# A minibinder against aspartate kinase

The starting design is a 93-residue, three-helix minibinder that sits against helix and strand residues of an Oscillospiraceae aspartate kinase, possibly a single domain of the enzyme. All structures and binding effects here are computed, not measured.

Target sequence: MLGVSSVSVIEDQMVLTFSDVQSGSDFVQVVFGQMAESAVNVDMISLIPDQSASYSLALTTSNQYYPQLMQLLGSLRGQFPQVKFGISDGYAKVIAAGEEMKSQPGVAAAVITAVRQSGVDIQMITTSETDISLLVQSVHADTVKSALEG

Starting design: SKEERADAELSALLIKAGKILYKQQQILKRAEKEAKEKDRKEFLKLEKELLKVFDKINKVMDDNAEQYKDFTLFFRDIFNRKYRKRFDRIFNN

Computed backbone of the complex, before any changes:
Amino acid sequence: MLGVSSVSVIEDQMVLTFSDVQSGSDFVQVVFGQMAESAVNVDMISLIPDQSASYSLALTTSNQYYPQLMQLLGSLRGQFPQVKFGISDGYAKVIAAGEEMKSQPGVAAAVITAVRQSGVDIQMITTSETDISLLVQSVHADTVKSALEG
Amino acid sequence: SKEERADAELSALLIKAGKILYKQQQILKRAEKEAKEKDRKEFLKLEKELLKVFDKINKVMDDNAEQYKDFTLFFRDIFNRKYRKRFDRIFNN
């Protein structure tokens, strides 16, 4: 794919989702503070404001931290009983990288188009100057990698 | 309230399950380097205890199904037992 010089896959990813989080609460500070205390490495982060006074938070991490995440969710349940929690495994992160992306507009559009034409849903996406990261279900990771390679 | 008591019980059970899983993870890490019968026995003891904790979690959630309808989907994902597959490869293969 033009602007993409390499594609890699990081397996065994989990997604944590939190919804109905009240704006003004210390929820995000508590979550990331406890993750730091447990030495959990957070990868992708998405915070989306919702209708007035609430937001949703999604984050990804390696499933090696599953025991710490269960303890975290237990602790958060006691502190924030109104927040709806979700945790799912079975994801992979596909990374399309290339230095040429800096000089080539439309690479993100081409990547998304190729993945959608493969019939694969994108759960999360992030971009930098030189890479595009896509979170997809693990069963589709090889399909996505092949589509992006070319 | 009933909802608050259920959340408190569920919170404690989730923390306990996570601690058991952490101990199992440490056993698997060392057993991959050198498998010992002591580690096999300890893992199985922890697995038995973990199943009792999960039974209690399931009961709390079933007794409070409306409160935990979305949380039920989360709980089913947690029961994916990759540790048992690793255990079997180390000790039963």

Binder helix 1 follows a target helix. Its Asp7 forms a salt bridge with target Arg77, Ser11 and Gln25 hydrogen-bond to the target backbone, and Leu14 and Leu21 supply hydrophobic packing. In the binder's loop, Phe71 and Phe74 rest on a target strand, while Lys82 of helix 3 pairs with target Asp12. Each mutant is compared with the current lead, initially this design.

## Helix 1 and the loop

The first mutant combines G18I, F71A and F74Y. Gly18 grazes target Pro67, Met70 and Gln71, and the phenylalanines contact target Phe85 and Ile87. Predicted recognition is far poorer than in the current lead. No reliable pose emerges; isoleucine may crowd the target helix while alanine gives up aromatic packing.

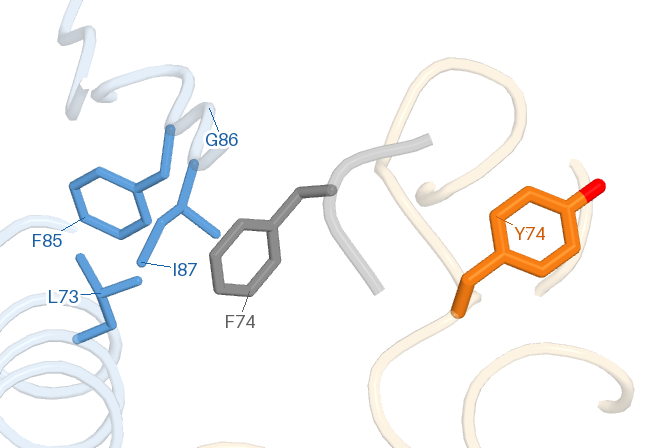
F74Y overlaid on the earlier pose near target Phe85 and Ile87, with the old side chain gray, the new orange and target residues blue. Throughout, dashed lines are the polar contacts of just the one model drawn; the text counts only contacts that most of the models share.

S11Y, L21F and Y22Q replace the serine bonded to the backbone of target Gly74 and two residues around target Pro67. The predicted outcome is a large loss of affinity. The binder cannot be placed with confidence, perhaps because tyrosine is too bulky for serine's site.

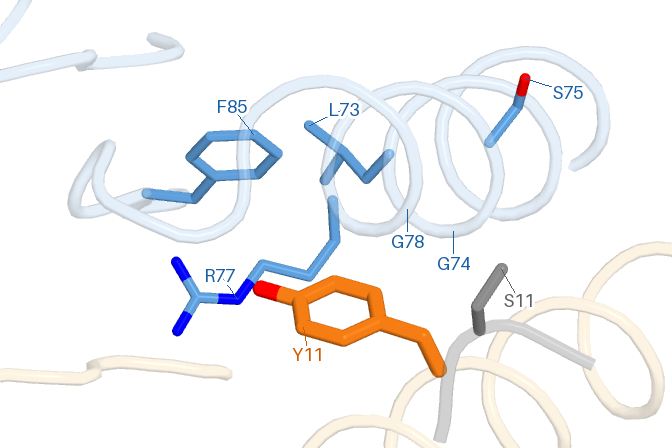
S11Y beside target Gly74 and Arg77.

G18H, F71W and F74V revisit the glycine near target Met70 and the rings on target Phe85 and Ile87. The model says they likely diminish binding greatly. The pose differs: His18 meets target Gln64, Trp71 spreads from target Met70 to Ile87, and the Val74 backbone bonds to target Asp89. New contacts need not mean a better fit.

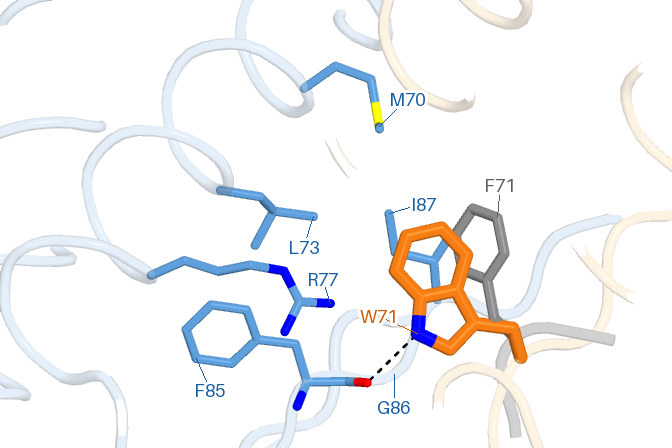
F71W near target Met70, Phe85 and Ile87, with the old binder laid onto the new pose.

## Along the target's helix and strands

I15T, D77F and I78M alter an isoleucine on target Gly74 and two helix 3 residues without stable contacts. Predicted recognition improves, and this mutant becomes the current lead. The new side chains make little contact, but binder Leu14 reaches target Phe85, Asp70 meets target Lys84, and Thr72 pairs backbones with target Phe85. The benefit may be indirect, through better seating on the strand.

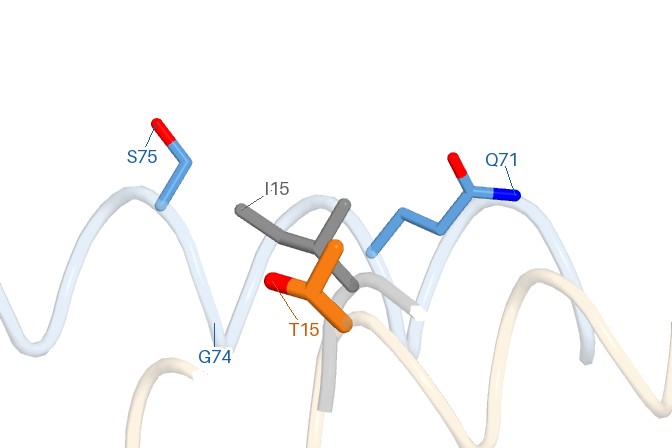
I15T beside target Gln71, Gly74 and Ser75.

F71Y and F74P replace one ring now on target Arg77, Lys84 and Phe85, and another on target Ser88. A loss of affinity is predicted. Tyr71 retains only target Phe85, and Pro74 contacts target Ile87. Rigid and lacking an amide hydrogen, proline may fit poorly here beside a strand, though its effect is not isolated.

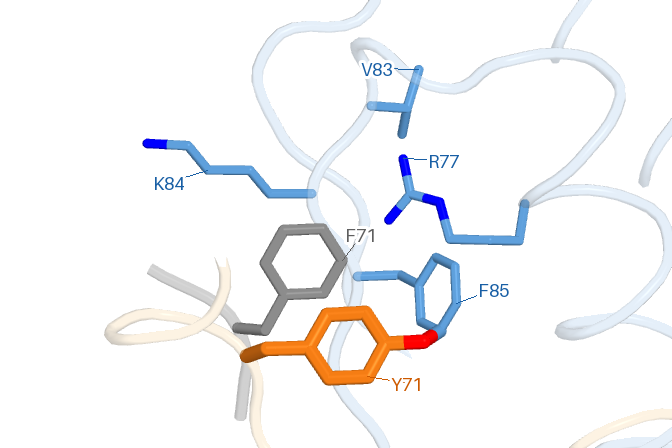
F71Y beside target Arg77, Lys84 and Phe85.

D7Q and L14V change the partner of target Arg77 and the leucine nestled among target Met70, Leu73, Gly74 and Phe85. According to the model, binding likely weakens sharply. There is no dependable pose, plausibly because glutamine lacks the charge and valine the reach.

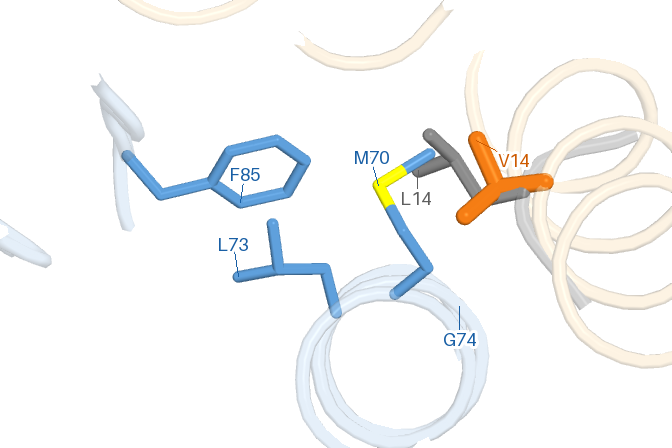
L14V overlaid on the earlier pose, with target Met70, Leu73 and Phe85.

L10Y, S11N and L73V affect binder residues touching target Arg77, Gly74 and Phe85, respectively. Computed recognition is much poorer, with no convincing placement. Larger residues at positions 10 and 11 may hold the helices apart.

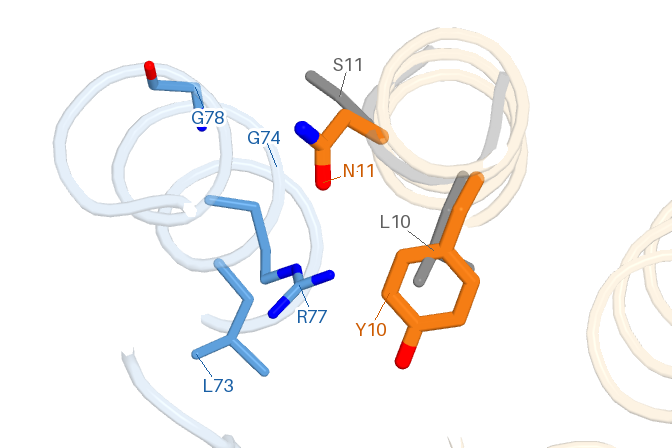
S11N and L10Y beside target Gly74 and Arg77.

S11D, M78L and K82R replace the serine bonded to target Gly74, an unengaged methionine and the partner of target Asp12. The prediction is a large drop in affinity. Asp11 forms a salt bridge with target Arg77, Leu78 touches target Asp89, and Arg82 preserves its pairing. However, the bond to Gly74 disappears and binder Leu14 leaves target Phe85, suggesting that an added charge pair cannot substitute for close fit.

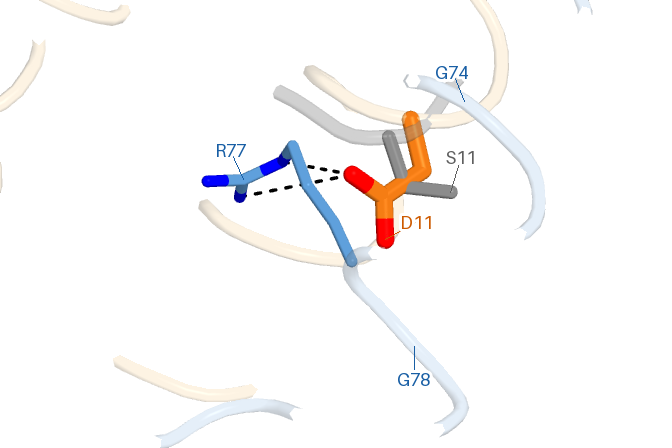
S11D beside target Gly74, Arg77 and Gly78.

## Helix 3 and its surroundings

T15I and F75P replace residues that only brush the target helix, around Gly74 and Met70 respectively. From what the model says, they likely enhance binding, and both carry forward. Ile15 again rests on target Gly74, and Pro75 meets target Asp89. Isoleucine offers more nonpolar surface and proline often suits a helix's start, so either could contribute.

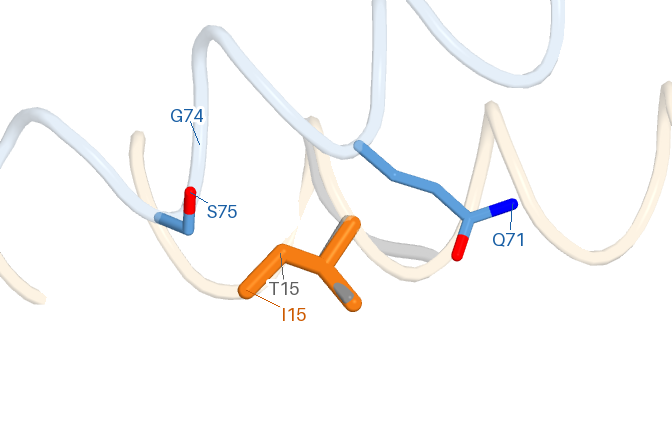
T15I beside target Gln71, Gly74 and Ser75.

Next come M78I, K82L and F91W. Of the old residues, only Lys82 has steady partners, target Asp12 and Asp89. Predicted recognition improves, making this the current lead. Ile78 lies against target Met14, Tyr66 and Asp89, Leu82 against target Asn63 and Tyr66, and Trp91 has no lasting contact. The binder's Pro75 backbone also bonds to Tyr66. Covering this tyrosine may be worth more than the salt bridges.

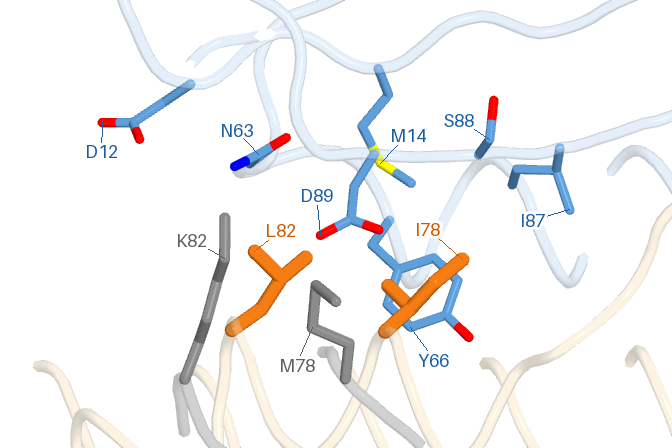
K82L and M78I near target Met14, Asn63, Tyr66 and Asp89.

## Around target Tyr66 and Phe85

L14I, F71Q and I78R change two residues on target Phe85 and one on target Tyr66. Affinity is predicted to fall steeply. The pose shifts: Ile14 misses target Leu73 and Phe85, Gln71 bonds to target Arg77 but leaves Phe85, and Arg78 disengages. Lost hydrophobic packing is a likely cause.

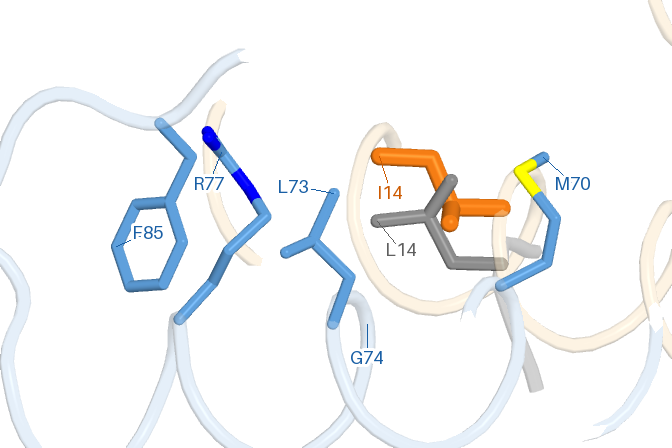
L14I among target Met70, Leu73, Gly74 and Phe85.

L21F and Q25G replace the leucine on target Tyr66 and Pro67 and the glutamine bonded to the backbone of target Gln64. The model suggests greatly diminished binding. Phe21 adds target Met70, but binder Leu14 loses target Met70 and Phe85, and Gly25 holds nothing. The larger ring may displace helix 1 just as a polar anchor is removed.

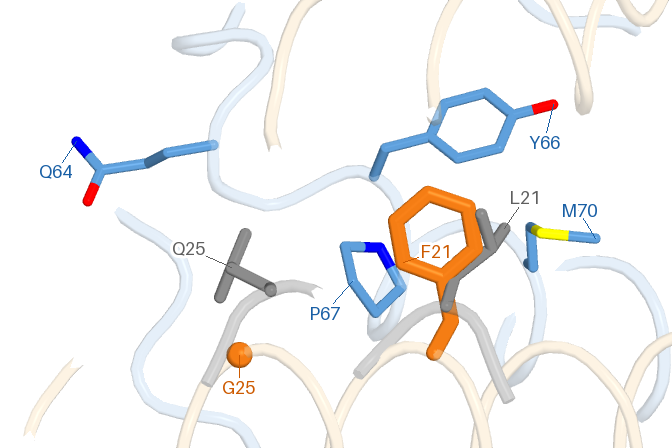
L21F and Q25G near target Gln64, Tyr66, Pro67 and Met70.

Y22L and T72N alter a contact with target Pro67 and the residue pairing with target Phe85 and Ile87. Predicted recognition is about equal, and the current lead stays. Both interactions persist, probably because leucine can also cover proline and position 72 pairs through its backbone.

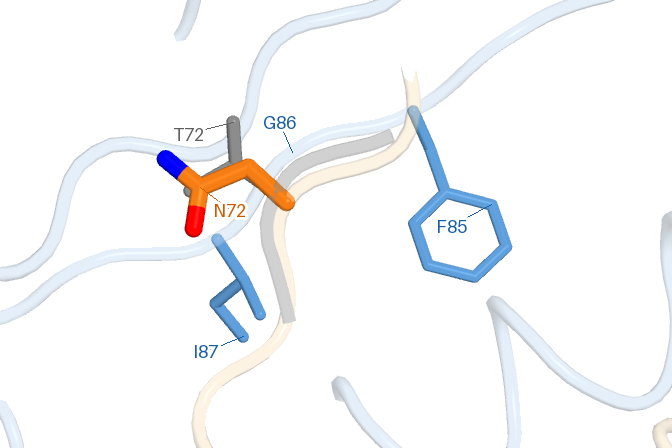
T72N beside target Phe85, Gly86 and Ile87.

I15Y, L21N and Y83M replace the isoleucine on target Gly74, the leucine on target Tyr66 and Pro67, and a tyrosine skimming that same pair. The predicted outcome is a large loss of affinity. No trustworthy pose remains; bulk at position 15 or polarity at 21 could be responsible.

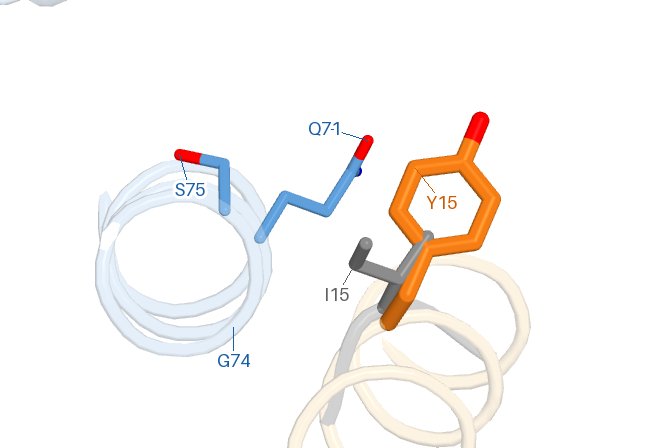
I15Y overlaid on the earlier pose, with target Gln71, Gly74 and Ser75.

L14M, G18I and Q25L change the leucine reaching target Phe85, the glycine near target Pro67 and the glutamine bonded to target Gln64. By the model's account, binding likely becomes far weaker. Placement is uncertain, but crowding at position 18 and a lost hydrogen bond are plausible reasons.

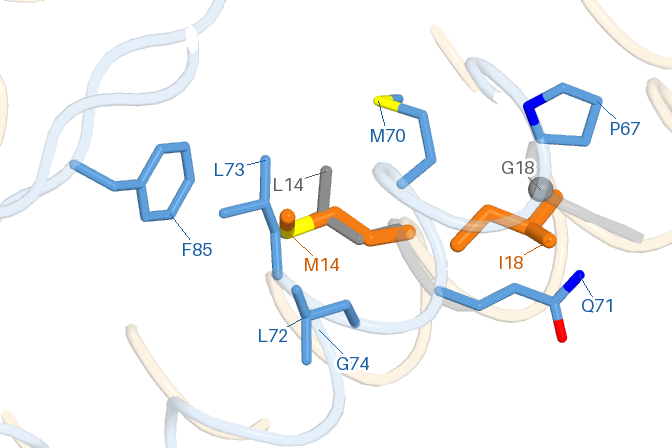
L14M and G18I overlaid on the earlier pose, with target Pro67, Met70, Gln71 and Phe85.

F71Y, T72N and L82I alter two loop residues at target Phe85 and the leucine on target Asn63 and Tyr66. Computed recognition roughly matches that of the current lead, which is retained. Tyr71 keeps its packing and adds hydrogen bonds to target Arg77 and the Val83 backbone. Asn72 maintains strand pairing, while Ile82 trades target Tyr66 for Asp89. The new bonds may merely repay the cost of shedding water.

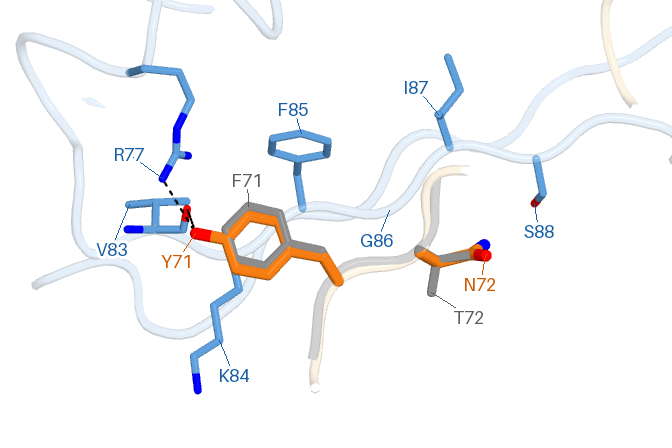
F71Y and T72N near target Arg77, Val83, Phe85 and Ile87.

L21Y, Q25Y and F71L replace residues contacting target Tyr66, Gln64 and Phe85, respectively. A large loss of affinity is predicted, without a credible pose. Two tyrosines may overcrowd helix 1 while leucine covers less of the strand.

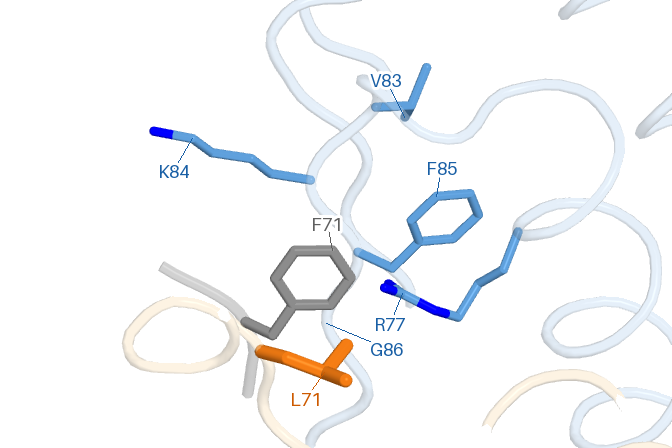
F71L beside target Arg77, Lys84 and Phe85.

## The whole interface

The best design is the mutant produced by M78I, K82L and F91W, predicted to bind far better than the start. Its net replacements are F75P, D77F, K82L and F91W.

Final design: SKEERADAELSALLIKAGKILYKQQQILKRAEKEAKEKDRKEFLKLEKELLKVFDKINKVMDDNAEQYKDFTLFPRFIFNRLYRKRFDRIWNN

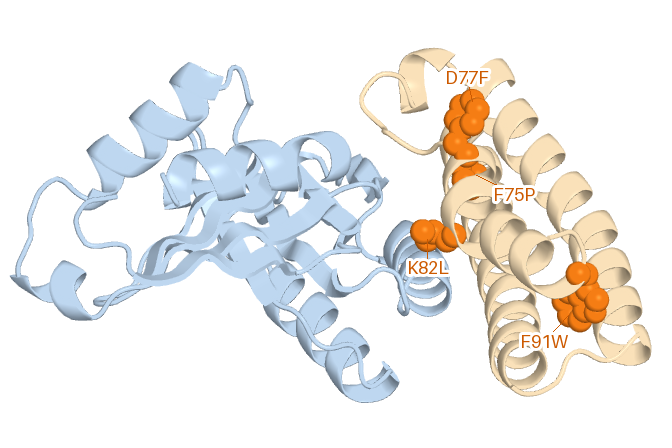
The final complex, with the target pale blue, the binder pale orange and side chains differing from the start as orange spheres.

On binder helix 1, the predictions favor an acid at position 7 for target Arg77, a small hydrogen-bonding residue at 11, leucines at 14 and 21, and glutamine at 25 for the target backbone. Mutants with bulk at 11 or 18, or β-branching at 14, all fare badly, although each carries other replacements too.

In the binder's loop, they favor an aromatic ring at 71 against target Phe85 and backbone pairing at 72, where threonine or asparagine serves. On helix 3, they favor proline at 75 and aliphatic residues at 78 and 82 around target Tyr66. The changes to avoid appear to be crowding helix 1, removing the ring at 71 and placing a charge at 78.